A nanobody against an actinomycete acyl carrier protein

The surface this nanobody covers on its target, an acyl carrier protein from Actinomycetes, is mostly helical, with a few loop residues alongside. Phenylalanine, leucine, valine and methionine side chains make much of it hydrophobic, while serines and acidic residues give it polar features as well.

Target sequence: MTDAAASTATAVDRTKAVETIASALAEVLGHDLPDLTEDSRLFDQVGLDSSGVFELLMALEEAFSIELDTDNLEMSHFESVRTLADFLLGEMGA

Starting nanobody: EVQLLESGGGEVQPGGSLRLSCAASGFTAKFSLESWYRQAPGKQREWVSTIVLNFLKDYAESVKGRFTISRDNAKNTLYLQMSSLRAEDTAVYYCAKRVYERPGGRYEDVDYWGQGTLVTVKP

The two are predicted to dock like this:
């Protein structure tokens, strides 16, 4: 129970980030993504393209009420839902 | 003042090359989607290419392998390198920039357009 509280808070934060990314992806792509997981690859599995990334970033800034530091964004952050979630959690941890 | 200013258009023989430039000034947004469009006489404006974050690039099928979009962040300038030009590439080429802004506390994307530069590929 004692260590579970810290792990639970982190898991909830990640769960919320993943859920928000999923919702934003569905909105950007215009359809539901029932098979989406953290390991889903954004470009070759989900079907995101460059304009979709722009739309996605706008939606995420609005959803989290944050300003992303786009100078820190790299291609590796868009490999999967997981890597994007990790980037977002890092931006919000400050 | 927000401005997009294209240059580099002109006449070229089939198979030739041109590089278009689009200098941007007056923008305060932290990131943007930048694109090239073109409009041939009597036709609808069509999308050519898009770049996001300097590394995410997409192209219309009709120009893949012949055109390359790129950006110089230090000069705040967008480029379109055109090669193997054909008569059907004749058009006015426009750069466009979509930025994310919150003028009233809500998300809003705003599109800005240049005035265009004419590319003529001789028959």
């Amino acid at each position: 129970m004692t260590d579970a509280a810290a792990s639970t808070a982190t898991a909830v934060d990640r769960t919320k980030a993943v859920e928000t990314i999923a919702s934003a992806l569905a909105e950007v792509l215009g359809h539901d993504l029932p098979d989406l997981t953290e390991d889903s690859r954004l470009f070759d599995q989900v079907g995101l393209d460059s304009s979709g990334v722009f739309e996605l970033l706008m939606a995420l800034e609005e959803a989290f009420s944050i300003e992303l530091d786009t100078d820190n964004l790299e291609m590796s952050h868009f490999e999967s839902v997981r890597t994007l979630a990790d980037f977002l959690l890092g931006e919000m941890g400050a | 003042e927000v401005q997009l200013l294209e240059s580099g258009g002109g006449e070229v023989q089939p198979g030739g090359s041109l590089r278009l430039s689009c200098a941007a000034s007056g923008f305060t947004a932290k990131f943007s989607l930048e694109s090239w469009y073109r409009q041939a006489p009597g036709k609808q404006r069509e999308w050519v290419s898009t770049i996001v974050l300097n590394f995410l690039k997409d192209y219309a099928e009709s120009v893949k392998g012949r055109f390359t979009i790129s950006r110089d962040n230090a000069k705040n300038t967008l480029y379109l390198q055109m090669s193997s030009l054909r008569a059907e590439d004749t058009a006015v080429y426009y750069c466009a920039k979509r930025v994310y802004e919150r003028p009233g506390g809500r998300y809003e994307d705003v599109d800005y357009w240049g005035q265009g530069t004419l590319v003529t590929v001789k028959p």

Numbering runs sequentially along each chain and follows no antibody scheme. The binder's CDR1 loop lies against target residues including F54, L57 and M58. CDR2 covers the target's F43, S50, V53 and parts of the stretch from T70 to F78, while CDR3 reaches its F54, M58 and E62.

Each trial makes an edit to the parent, meaning the best binder so far. All structures and outcomes here are computed predictions, and none is a laboratory measurement.

1. The model suggests that F55I leaves affinity for the target lower than before. In the parent, this CDR2 phenylalanine rests against the target's L73, E74, M75 and F78. Isoleucine no longer reaches E74, and nearby the binder's L53 and L56 lose the target's F78 and M75, respectively. A shorter, branched side chain probably cannot fill the space as the flat ring does. The parent stays.

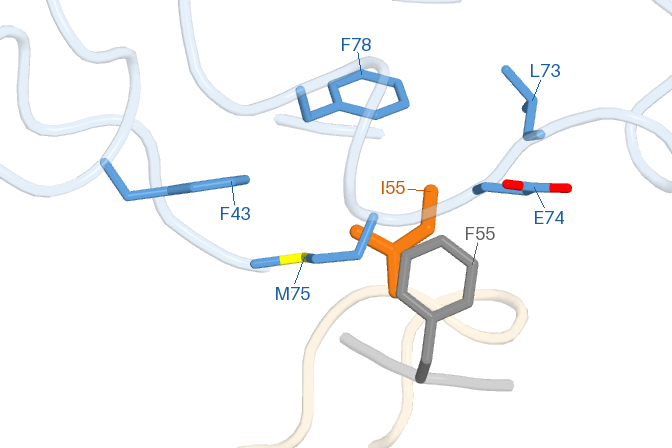
F55I beside target L73, E74, M75 and F78, with the old side chain in gray, the new one in orange and target residues in blue. Each close-up shows one of several predicted models, with close polar atoms joined by dashes; the text follows the consensus of the predictions, so the two can differ.

2. With F31K, the predicted hold of the binder on the target is about unchanged. This CDR1 position gives up the target's F54 and L57 but keeps M58, E61 and T70. Lysine adds a salt bridge to target E61 and a hydrogen bond to the backbone of target L68. The polar gains may offset the lost hydrophobic packing. The edit is not kept.

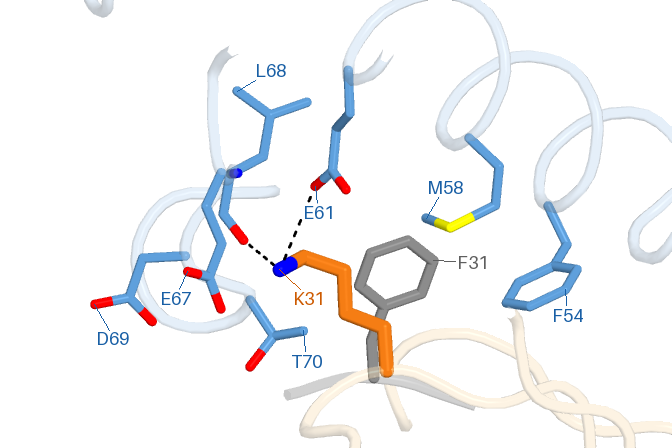
F31K with target F54, M58, E61, L68 and T70.

3. The thing to know about L53W is that it is predicted to weaken the interaction with the target. The CDR2 leucine sits among the target's T70, L73 and F78. Tryptophan loses F78 and spreads onto target V53, F54 and L57, with contacts also shifting in the other binder loops. The bulky ring may disturb how the binder sits, since a wider reach need not mean a better fit. Leucine stays.

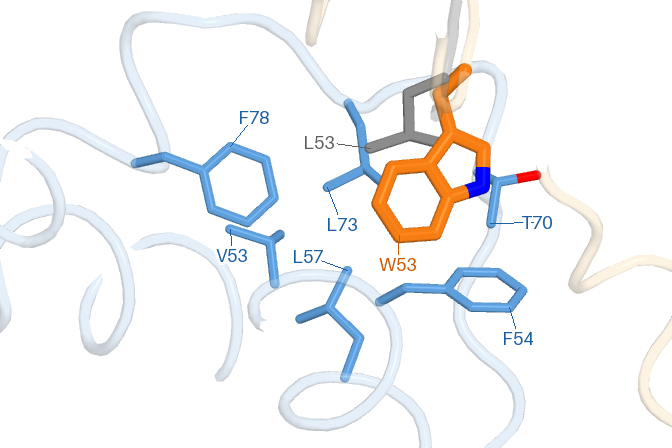
L53W among target V53, F54, L57, T70, L73 and F78.

4. The modelled grip of the F55L variant on the target loosens. Leucine still meets the target's loop residues L73 and E74 but misses the helical M75 and F78, and the binder's L53 also loses F78. Hydrophobic character alone seems insufficient at this position, so the parent stands.

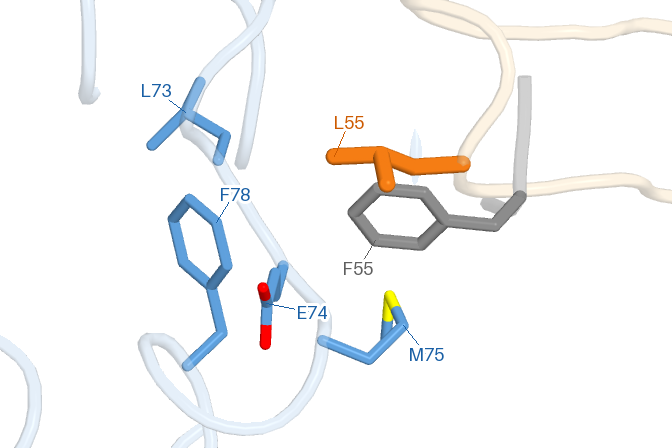
F55L next to target L73, E74, M75 and F78.

5. If F55Y is introduced, binding is expected to suffer. Of the phenylalanine's partners on the target, tyrosine retains only M75. The binder's L53 also comes away from target T70, and its L56 from target V53. Tyrosine differs only by a hydroxyl, whose bulk and polarity may be hard to accommodate in this largely nonpolar spot. The edit is dropped.

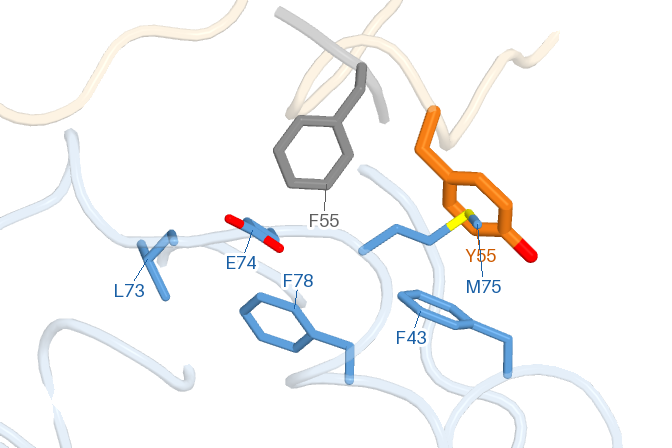
F55Y with target F43, L73, E74, M75 and F78.

6. The model suggests that R102L leaves affinity about where it was. The CDR3 arginine forms a salt bridge with the target's E62, whereas leucine makes no lasting contact. Elsewhere, the binder's K30 and Y100 pick up target E67 and F54, respectively. The bridge may be worth little, as is common when water competes for both charges. The parent is retained.

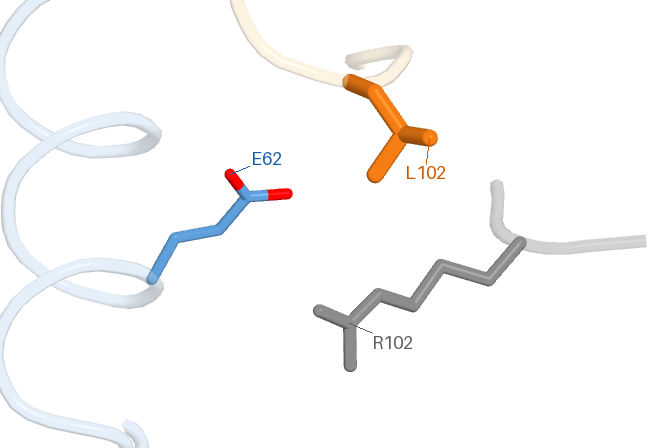
R102L near target E62, with the old binder superimposed on the new pose.

7. With V52D, the predicted hold on the target loosens sharply. The parent's CDR2 valine is tucked against the target's S50 and F54. The variant cannot be placed reliably, so there are no new contacts to interpret. A likely cause is the cost of burying a polar, charged group beside an aromatic ring on an already acidic target. Valine stays.

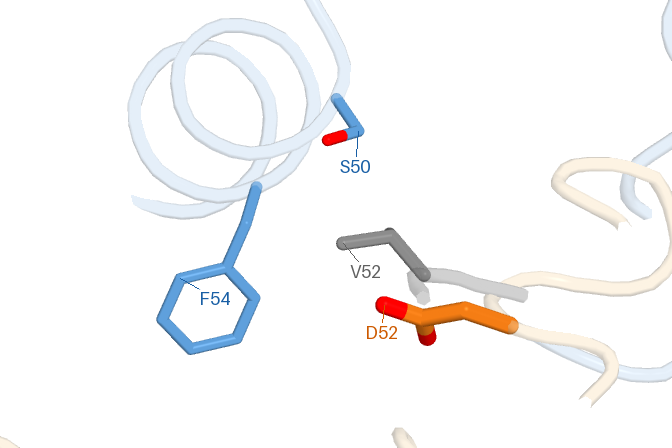
V52D with target S50 and F54.

8. The thing to know about R102N is that it leaves the computed interaction essentially alone. Asparagine loses the salt bridge to the target's E62 and finds no stable partner, and the other contacts do not change. Since nonpolar and polar replacements fare alike, the bridge appears dispensable. The edit is not carried forward.

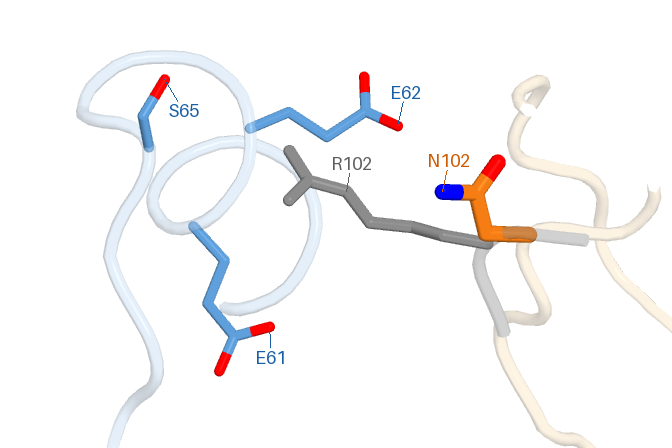
R102N near target E61, E62 and S65.

9. The modelled grip of the R98L variant probably loosens, though the result is uncertain. The CDR3 arginine lies against the target's F54, and leucine keeps no consistent contact. The binder's Y100 gains F54, while its D109 loses target M58. Arginine's length and flat, charged tip suit an aromatic neighbor, which may explain the difference. The parent stays.

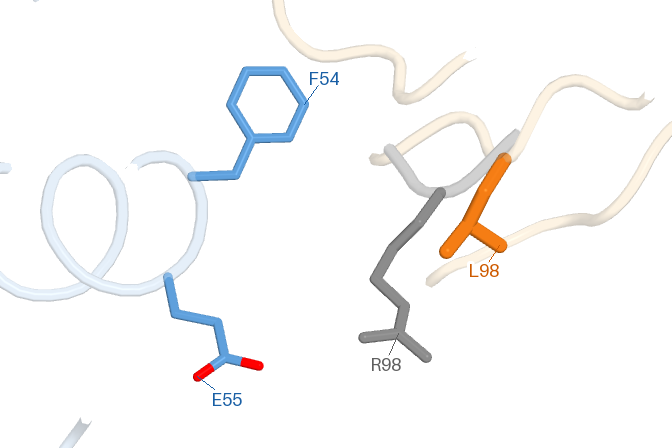
R98L beside target F54 and E55.

10. The model suggests that L56V leaves affinity higher than before. At this CDR2 position, valine keeps the target's F43, S50 and V53 and lets go of M75. The binder's D109 also loses target M58. The contacts do not explain the gain, although a compact side chain with fewer conformations may settle here more easily. The L56V variant becomes the parent.

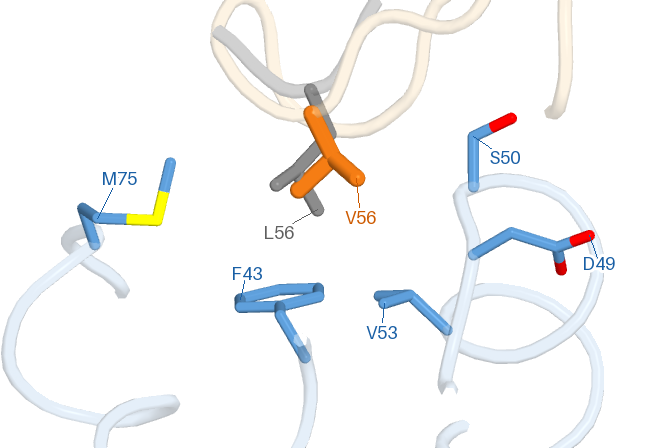
L56V among target F43, D49, S50, V53 and M75.

11. With Y107L, the predicted hold is much the same. In the current parent this CDR3 tyrosine touches the target's E62, and leucine touches M58 instead. The binder's K30 also loses a hydrogen bond to the backbone of target L68. The position seems to tolerate a change of partner, and the edit is not kept.

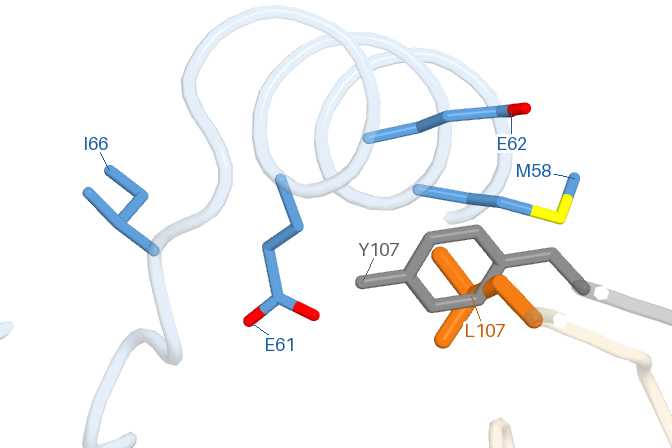
Y107L with target M58, E61, E62 and I66.

12. The thing to know about F31I is that it is predicted to strengthen the interaction. Isoleucine stays on the target's F54, L57 and E61 while releasing M58 and T70. Meanwhile, the backbone of binder K30 forms a hydrogen bond to target T70, and binder V52 reaches target V53. A smaller side chain that remains hydrophobic may let the loops seat better. This variant, carrying F31I+L56V, is the new parent.

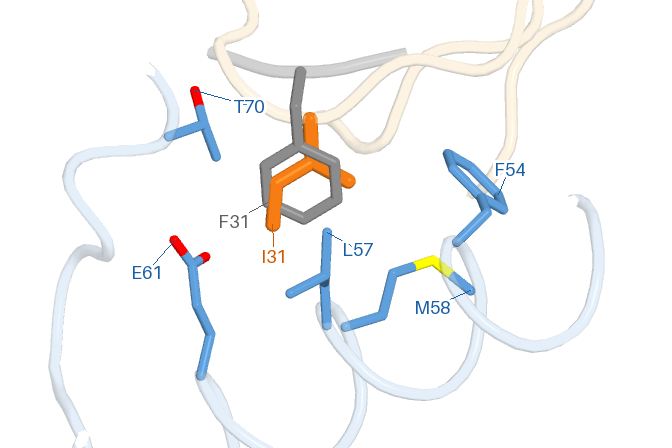
F31I against target F54, L57, M58, E61 and T70.

13. If N54D is introduced, the predicted verdict for binding is no real change. Neither side chain engages the target consistently, even though both neighbors in CDR2 do. The hydrogen bond from the binder's K30 backbone to target T70 disappears at no evident cost, which suggests that it contributes little. The parent is retained.

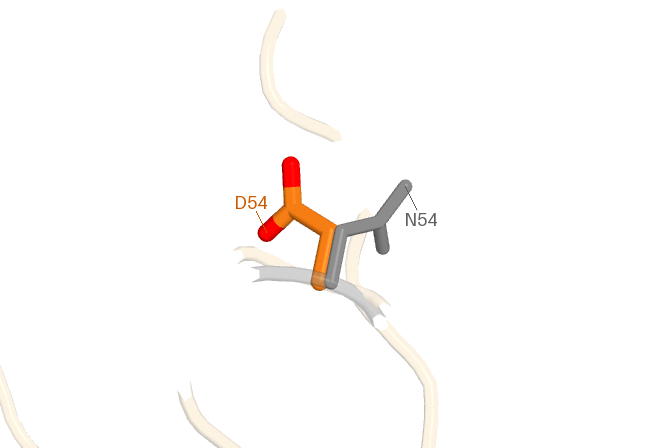
N54D, with no target residue near enough to be drawn.

14. The modelled grip of the L53F variant loosens greatly. Leucine in this parent contacts the target's L57, T70, L73 and F78. Phenylalanine exchanges F78 for target V53, which the binder's V52 no longer touches. Tryptophan also gained V53 and lost F78, so this site appears to suit leucine's shape better than an aromatic ring. The edit is dropped.

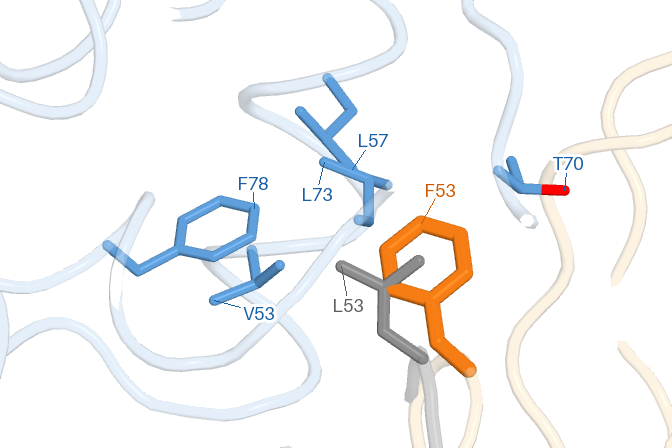
L53F among target V53, L57, T70, L73 and F78.

15. If V52T is introduced, binding is expected to be severely impaired. Valine nestles against the target's S50, V53 and F54, and with threonine the model finds no dependable arrangement of the complex. Threonine has nearly valine's shape, with a hydroxyl in place of a methyl. Together with V52D, this points to polarity as the likely problem, even without a charge. Valine stays.

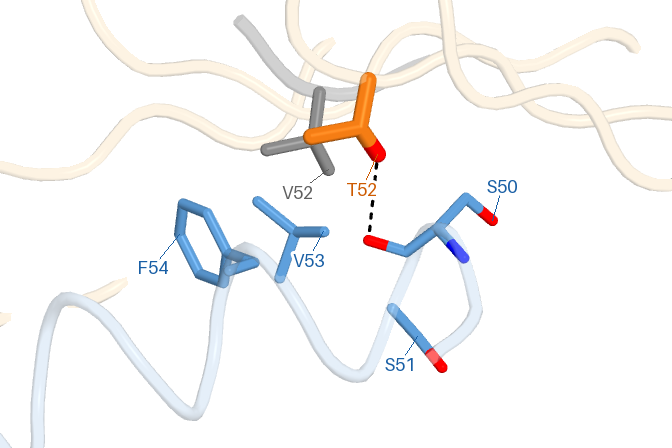
V52T with target S50, S51, V53 and F54.

16. The model suggests that K30N leaves affinity roughly where it was. The CDR1 lysine bonds to the target's T70 through its backbone, whereas asparagine only grazes that residue. The binder's I31 also loses target E61. Neither contact seems essential, and the parent stands.

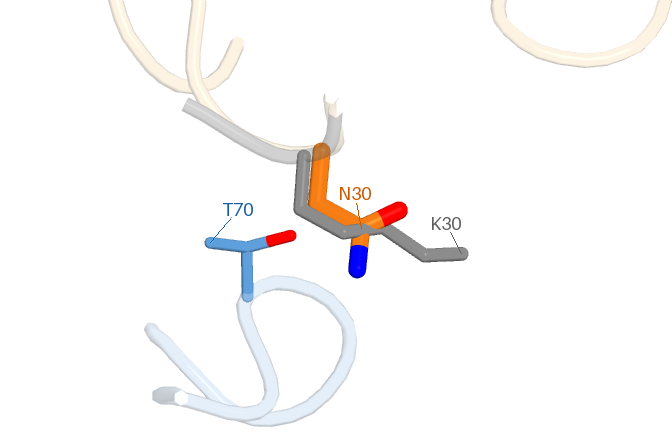
K30N beside target T70.

17. With D109Y, the predicted hold on the target tightens. The CDR3 aspartate touches the target's M58, and in the starting design it lay close to the like-charged target E55. Tyrosine rests on target F54 instead, while the binder's K30 and I31 lose their links to T70 and E61, respectively. Aromatic packing and removal of a negative charge could both help, and this trial cannot separate them. The edit is kept.

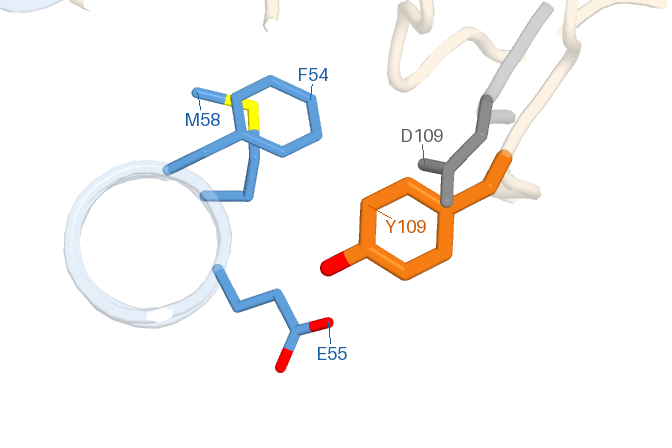
D109Y with target F54, E55 and M58.

The best design in the series carries F31I+L56V+D109Y. It is predicted to bind far better than the starting nanobody, and its interface is modelled with confidence.

Final nanobody: EVQLLESGGGEVQPGGSLRLSCAASGFTAKISLESWYRQAPGKQREWVSTIVLNFVKDYAESVKGRFTISRDNAKNTLYLQMSSLRAEDTAVYYCAKRVYERPGGRYEYVDYWGQGTLVTVKP

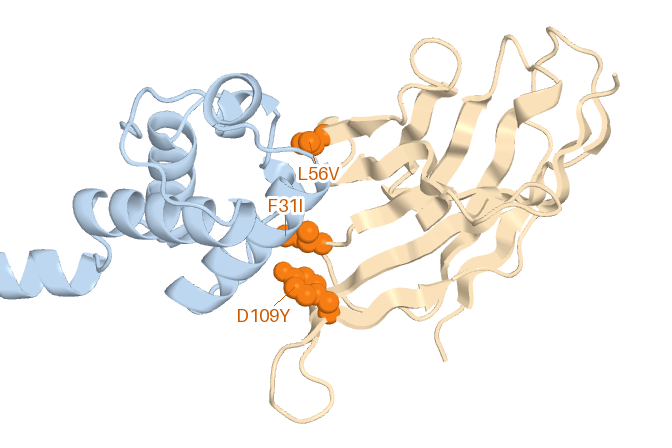
The whole final complex, with the target in pale blue, the binder in pale orange and the side chains that differ from the start as orange spheres.

The predictions favor a binder that covers this target's hydrophobic patch with closely fitting nonpolar side chains, especially in CDR2. Among the residues tried, that means valine at binder position 52 against target S50, V53 and F54, leucine at 53 reaching target F78, and phenylalanine at 55 spanning target L73, E74, M75 and F78. Compact, branched residues do best at two other binder positions: valine at 56 and isoleucine at 31.

Around the target's F54, the predictions favor tyrosine over aspartate at binder position 109, and probably arginine over leucine at 98. The binder's L33, D58 and Y100 also meet the target, D58 through hydrogen bonds to S50, but their importance is untested. Binder positions 30, 54, 102 and 107 tolerate the replacements tried, and the salt bridges to target E61 and E62 bring no clear net advantage. The changes to avoid, on these predictions, are polar residues at binder position 52, aromatic rings at 53, and either removing the ring or adding a hydroxyl at 55.